Designing a minibinder for the flagellar secretion chaperone FliS

The target is the bacterial flagellar secretion chaperone FliS.

Target sequence: MSSLRDANAYAKVGVESGILAASPHQRIVMLFDSYQASIRIARLHLQAGHIAEKGQAITKAINIVSQGLRASLDLEQGGEIAVQLDQLYDYVVRVLLRANLNNDDDALTTAAALLENVAAAWRAIGSHIEEER

Starting binder sequence: MSREERRAFLREFARRFIEFLKSEGLDGERAERIIRAVVEFAEENGIASPAVLAVLFLLFLMKKDPSTNPNSPEFDEEKFERYVRALTKFLEQ

Predicted structure:
């Protein structure tokens, strides 16, 4: 029963801390969630032939990557992994631009898979950090 | 998970991952060299998540193989996308 009481204590402390500020990790998770939703919407509109709405959804996804995910990278302290991740995000933006221009669902699928894998890894890192604290 | 359990998990992950990439027609010798570096990093940092390992593989591949680096003049986009699709397919199993 101590582990259950410990989990409750951490949840209460987490709520009180969350009121003060969202953690950098939580902000990145929210950006990935918004990206995933935007790509899903873009693919639905593309499949339905709604080209203007598809373009709006892809533009939103590009902005999330460029202004949110890339801007949040710490290239000075994140080392080679941060540099490589920045290059991956740049590639994703280029893929999304091509998908928008050519109405290319395969390109959208690639862009979705890339960032879905990164999002899963990011969530796993957050879970690991909580266990070590 | 104990250090020995993690090491055993990482060894089996690497074996399954290399075999999968080979079955998809990708270079098994290069994959083996890259995954070895990924496993060493994962051991040092206590990582045993398949999703994290797959992303690390892609990032290390981009660093080691210019044909998979979008910022390299040698970039081969079709080759890179084959890796991305294979990684996604592997994780869905």
């Amino acid at each position: 029963m101590s582990s259950l009481r410990d989990a409750n204590a951490y949840a209460k402390v987490g709520v009180e801390s969350g009121i003060l500020a969202a953690s950098p990790h939580q902000r990145i998770v929210m950006l990935f969630d918004s990206y995933q939703a935007s790509i899903r919407i873009a693919r639905l509109h593309l499949q339905a032939g709604h080209i203007a709405e598809k373009g709006q959804a892809i533009t939103k996804a590009i902005n999330i990557v460029s202004q949110g995910l890339r801007a949040s990278l710490d290239l000075e302290q994140g080392g080679e992994i941060a540099v490589q991740l920045d290059q991956l995000y740049d590639y994703v933006v280029r893929v999304l631009l091509r998908a928008n221009l050519n109405n290319d669902d395969d390109a959208l699928t690639t862009a979705a898979a890339l960032l879905e894998n990164v999002a899963a890894a990011w969530r796993a890192i957050g879970s690991h950090i909580e266990e070590e604290r | 998970m104990s250090r020995e359990e993690r090491r055993a998990f990482l060894r089996e992950f690497a074996r399954r991952f290399i075999e999968f990439l080979k079955s998809e027609g990708l270079d098994g010798e290069r994959a083996e060299r890259i995954i070895r570096a990924v496993v060493e990093f994962a051991e040092e940092n206590g990582i045993a998540s398949p999703a994290v390992l797959a992303v690390l593989f892609l990032l290390f591949l981009m660093k080691k193989d210019p044909s998979t680096n979008p910022n390299s003049p040698e970039f081969d986009e079709e080759k890179f996308e084959r890796y991305v699709r294979a990684l996604t397919k592997f994780l869905e199993q």

All structures and binding effects described here come from prediction, and none has been measured.

1. Problem: What does A51->R + L59->Q, both in the binder's helix 3, do to the starting design? Solution: Computed binding goes down sharply. In the parent sequence, A51 rests on target A120 and A121, and L59 on target Q84 and L85. The variant has no reliable bound model. Polar side chains probably suit these largely nonpolar spots poorly, though either edit could be responsible.

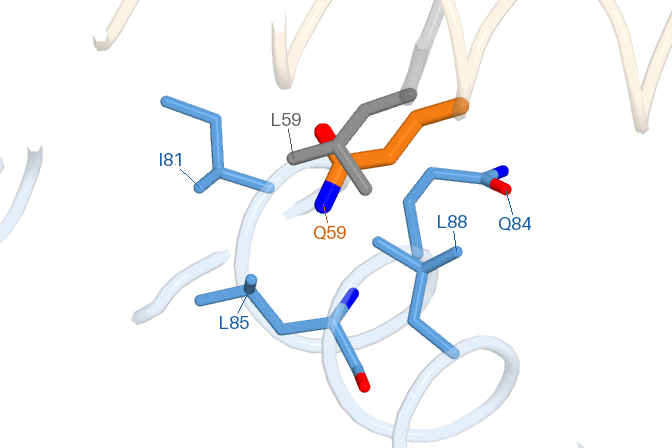
Binder edit L59->Q near target I81, Q84, L85 and L88, with the old side chain gray, the new one orange and target residues blue. In every panel, a dashed line is a polar contact in that particular model; a bond that most other predictions lack is treated as absent in the text.

2. Problem: How does A51->I + N69->D, the latter in the loop after helix 3, fare? Solution: Predicted affinity is lower. I51 still meets target A120 and A121, but D69 only grazes target Q87, to which N69 hydrogen-bonds. Elsewhere, contacts are both gained and lost. Aspartate lacks asparagine's side-chain hydrogen-bond donor, which may matter here.

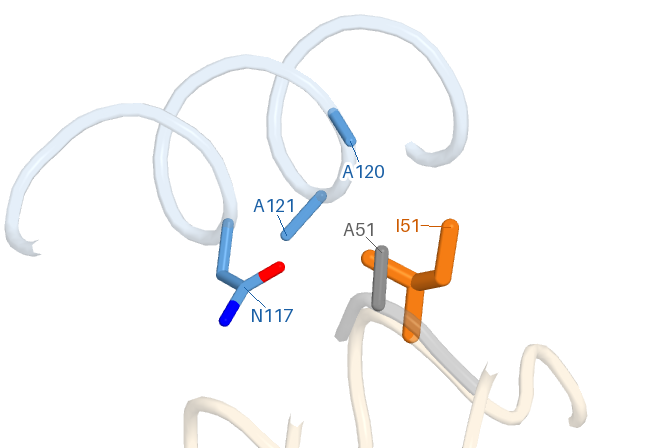
Binder edit A51->I beside target N117, A120 and A121.

3. Problem: What follows from F75->I + T88->A, in that loop and helix 4? Solution: Computed binding goes down steeply, leaving no trustworthy pose. In the parent sequence, F75 lies against target Y91, while T88 touches target A113 and hydrogen-bonds to N117. Losing the aromatic ring, the hydroxyl or both could explain the drop.

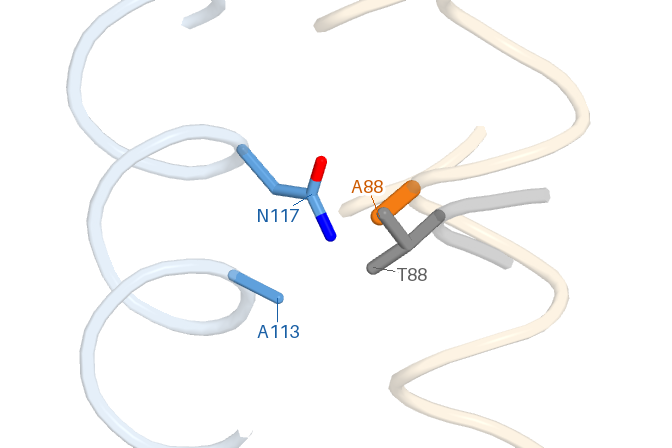
Binder edit T88->A beside target A113 and N117.

4. Problem: What happens with F80->L + V84->L in helix 4? Solution: Predicted affinity is much lower. L80 keeps target Y91 but loses target L88, as does binder L58, while L84 touches target L114 just as valine does. Binder E81 also loses its hydrogen bond to target Y91. Both new residues are hydrophobic, so shape seems to matter as well.

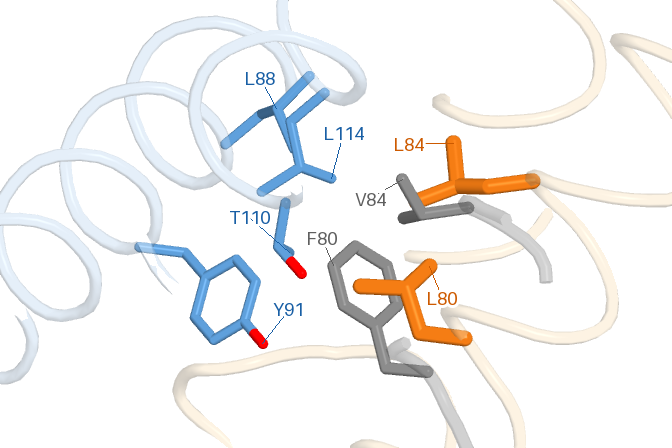
Binder edits V84->L + F80->L among target L88, Y91, T110 and L114.

5. Problem: Where does A51->P + E92->K, in helices 3 and 4, leave the design? Solution: Computed binding goes up, and this variant becomes the parent sequence. P51 keeps target A120 and A121, and K92 forms a salt bridge with target E116, where E92 has no lasting partner. Binder V52 and L56 gain target I125 and I81, respectively, though binder L58 loses target L88. Proline often suits a helix's first turn, and lysine complements glutamate, so either edit may help.

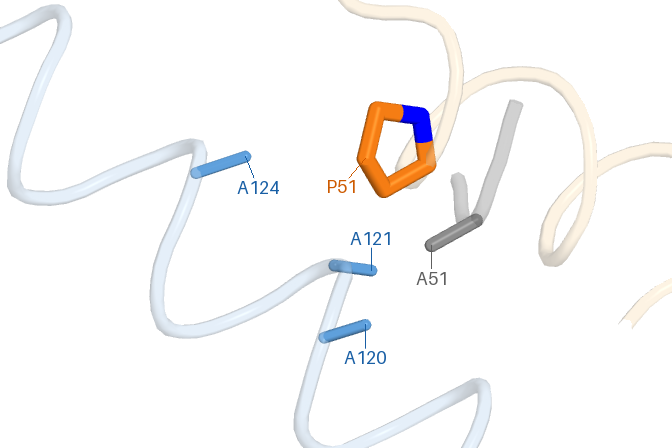
Binder edit A51->P beside target A120, A121 and A124.

6. Problem: What is the effect of V55->F + F80->W, in helices 3 and 4? Solution: Predicted affinity is far lower, and the binder cannot be placed with confidence. In the parent sequence, V55 nestles against target N117, V118 and A121, and F80 against target L88, Y91 and L114. Larger side chains plausibly overfill one or both sites.

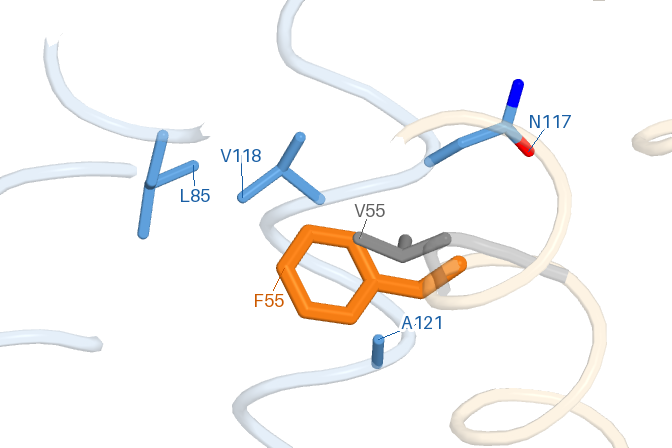
Binder edit V55->F among target L85, N117, V118 and A121.

7. Problem: And L59->V + E77->I, in the same two helices? Solution: Computed binding goes down a long way, with no dependable model of the complex. Valine may fall short of target Q84 and L85, which L59 reaches. Isoleucine can make neither E77's hydrogen bond to target Y91 nor its salt bridge to target R98.

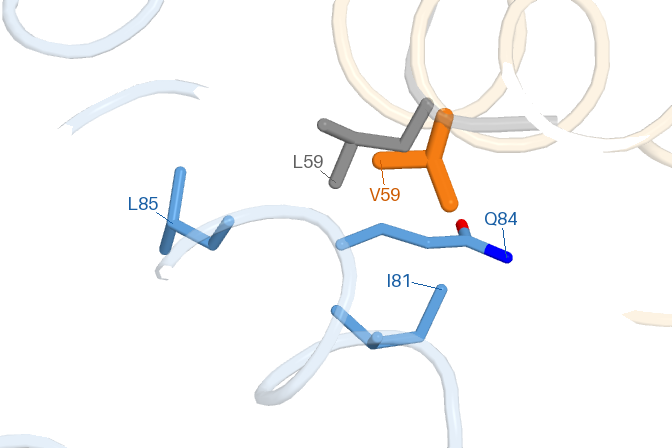
Binder edit L59->V, overlaid on the parent sequence's pose, near target I81, Q84 and L85.

8. Problem: How does E81->D + L91->F, both in helix 4, compare? Solution: Predicted affinity is lower. D81 retains glutamate's hydrogen bond to target T110 but not its packing there, and F91 gives up leucine's faint contact with target N117. Binder L58 regains target L88. These modest shifts only partly explain the result.

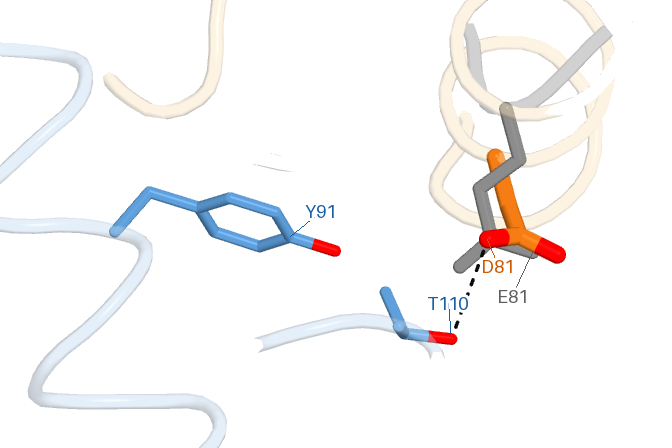
Binder edit E81->D near target Y91 and T110.

9. Problem: What comes of F60->Y + K63->Y in helix 3? Solution: Computed binding goes down markedly. Y60 touches target I81 as F60 does. Y63 keeps lysine's contacts with target E80 and Q84, but a hydrogen bond replaces the salt bridge to E80. The missing charge is one likely cost, and the added hydroxyl at position 60 may be another.

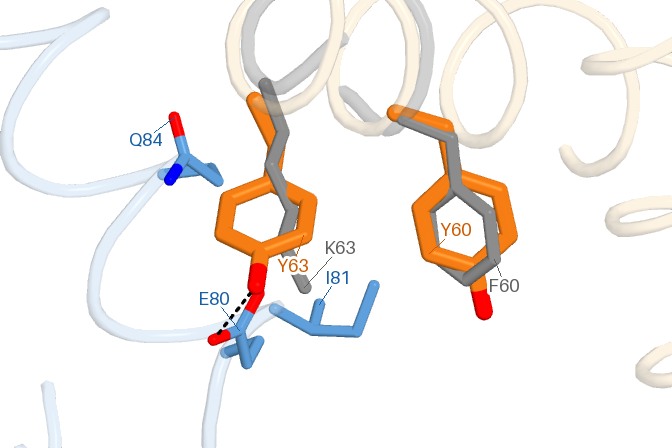
Binder edits K63->Y + F60->Y beside target E80, I81 and Q84.

10. Problem: What about F60->Y + E77->D + F80->W, across helices 3 and 4? Solution: Predicted affinity is much lower, and no credible pose emerges. The parent sequence's F60 covers target I81, E77 engages target Y91 and R98, and F80 meets target L88, Y91 and L114. An extra hydroxyl, a shorter acid or a wider ring could each upset that fit.

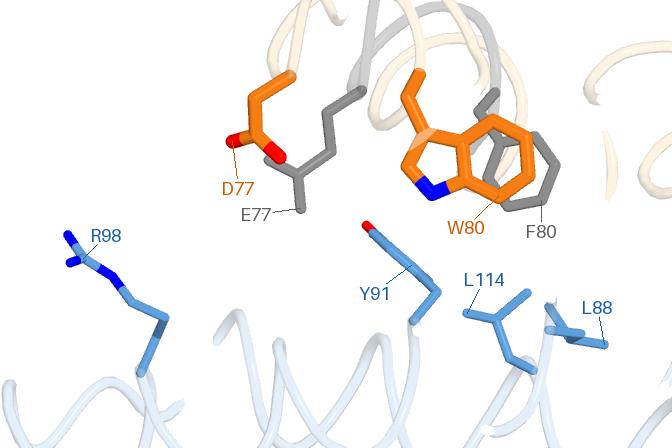
Binder edits F80->W + E77->D among target L88, Y91, R98 and L114.

11. Problem: How does the binder respond to the loop edits G46->M + F75->A? Solution: Computed binding goes down heavily. Position 46 has no stable target contact before or after. A75 loses phenylalanine's contact with target Y91, and binder K63 slips off target Q84. Together with variant 3, this suggests that the ring at position 75 matters.

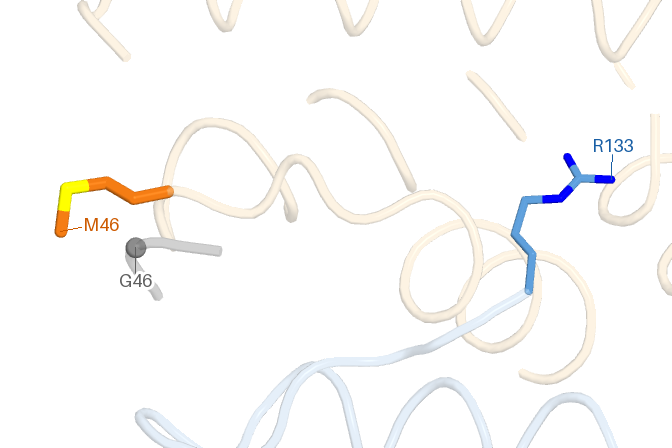
Binder edit G46->M, shown with target R133.

12. Problem: What does P51->S + E81->D, in helices 3 and 4, bring? Solution: Predicted affinity is lower. S51 keeps target A120 but loses A121, and D81 only brushes target T110, to which E81 hydrogen-bonds. Binder V52 and K63 lose target I125 and Q84, respectively. Both shorter or more polar replacements appear to loosen the packing.

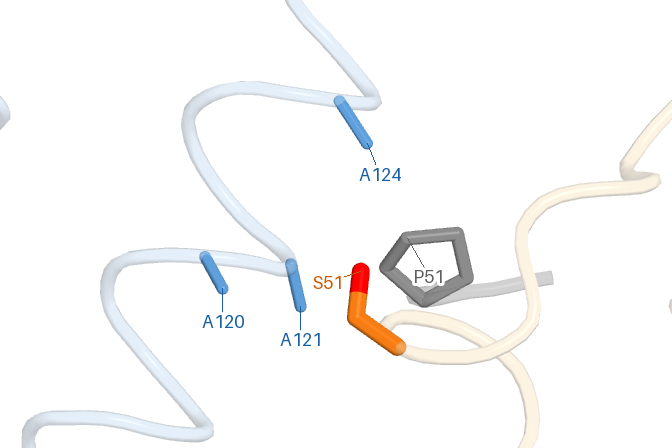
Binder edit P51->S beside target A120, A121 and A124.

13. Problem: How does G46->Q + P51->L + N69->T, in helix 3 and its flanking loops, perform? Solution: Computed binding goes down. Q46 skims target H128, L51 keeps target A120 and A121, and position 69 stays in marginal contact with target Q87. Binder E81 gains a salt bridge to target R98, but binder V55 and F80 lose target A121 and L88, respectively. The bulkier leucine may be nudging the helices apart.

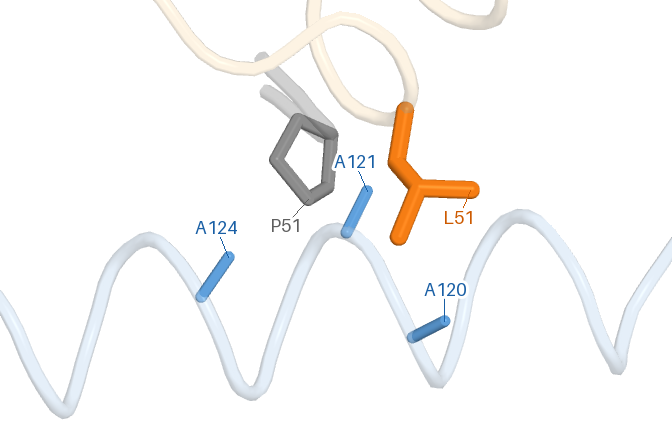
Binder edit P51->L beside target A120, A121 and A124.

14. Problem: What results from F41->Y + G46->K, in helix 2 and the following loop? Solution: Predicted affinity is higher, so both edits join the parent sequence. Y41 lies against target I81 just as F41 does, and K46, like glycine, has no persistent target partner. The contacts do not explain this gain.

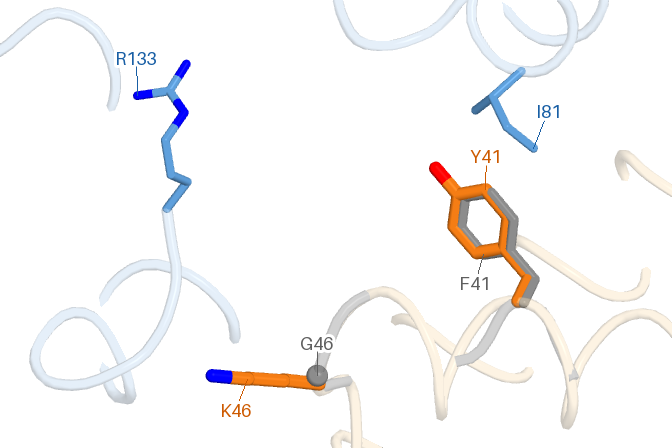
Binder edits F41->Y + G46->K, shown with target I81 and R133.

15. Problem: What happens with P70->K + V84->S, in the loop before helix 4 and the helix itself? Solution: Computed binding goes down sharply, and the pose becomes uncertain. In the parent sequence, P70 rests on target Y91 and its backbone hydrogen-bonds to target R94, while V84 covers target L114. Lysine may be repelled by R94, and serine is a poor partner for leucine.

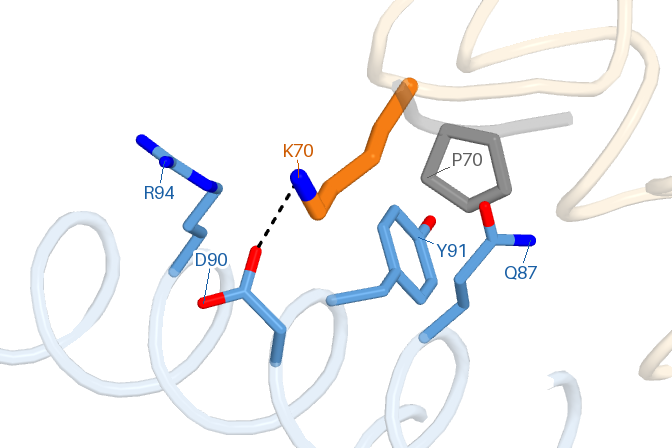
Binder edit P70->K near target Q87, D90, Y91 and R94.

16. Problem: And P70->S + L87->F + L91->M, in the same loop and helix? Solution: Predicted affinity is lower. S70 keeps proline's contacts with target Y91 and R94 and adds another hydrogen bond to R94. F87 grazes target N117 as L87 does, while M91 touches it less than L91. Lost loop rigidity or weaker packing may outweigh the new bond.

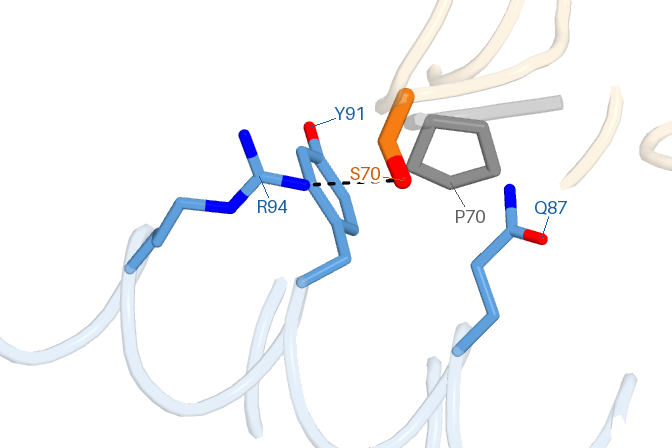
Binder edit P70->S near target Q87, Y91 and R94.

17. Problem: What is the effect of S2->T + N71->A + E81->L, at the N terminus, in the loop before helix 4 and in that helix? Solution: Computed binding goes up, and all three edits are kept. Position 2 still has no regular target contact, and A71 touches target Q87 as N71 does. L81 trades a hydrogen bond to target Y91 for packing against target T110. Given the results with aspartate, this site may favor nonpolar bulk, although no variant isolates that edit.

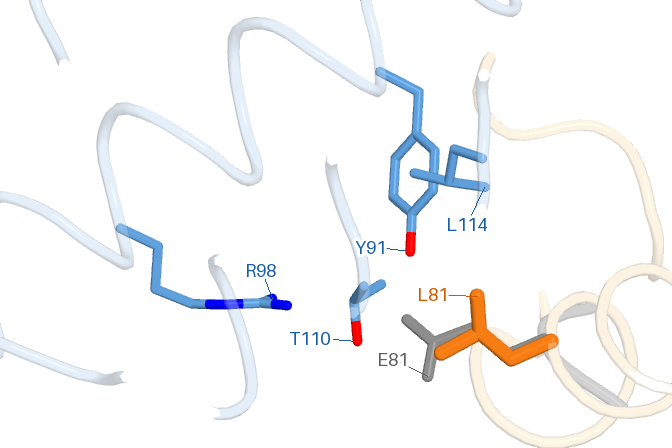
Binder edit E81->L among target Y91, R98, T110 and L114.

Variant 17 is the best overall, with a confidently modelled interface and a predicted affinity far higher than the starting design's. It carries S2->T + F41->Y + G46->K + A51->P + N71->A + E81->L + E92->K.

Final binder sequence: MTREERRAFLREFARRFIEFLKSEGLDGERAERIIRAVVEYAEENKIASPPVLAVLFLLFLMKKDPSTNPASPEFDEEKFLRYVRALTKFLKQ

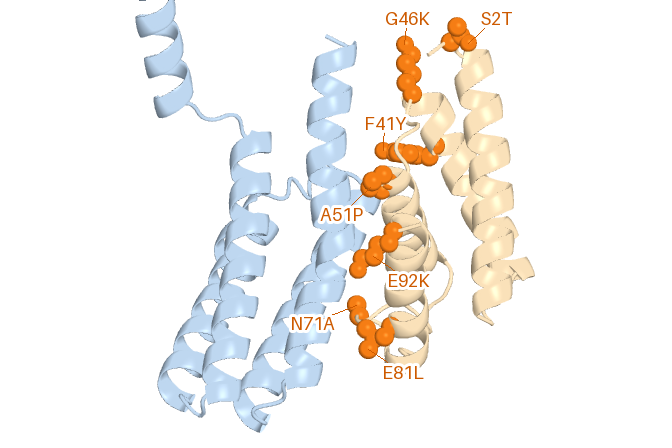
The final complex, with FliS pale blue, the binder pale orange and side chains that differ from the start as orange spheres.

What does FliS want from a binder? The predictions favor closely fitted hydrophobic side chains along two target helices. Compact binder residues P51, V52 and V55 cover the patch around target A121, while L59 meets target L85 and M62 meets target L88. Binder Y41, L56 and F60 gather around target I81. Binder P70, F75 and F80 surround target Y91, with L81 on target T110 and V84 on target L114.

Around this core, the predictions favor matched polar partners: binder K63 for target E80, binder E77 for target Y91 and R98, binder N69 for target Q87, and binder T88 for target N117. Binder K92 can reach target E116, though that salt bridge is not among the final model's contacts.

They disfavor extra bulk at binder position 55, resizing or adding polarity at 59 and 84, replacing phenylalanine at 75 or 80, removing the charge at 63 or 77, and shortening the acid at 77 or 81. Since every variant combines edits, each single-position preference remains an inference.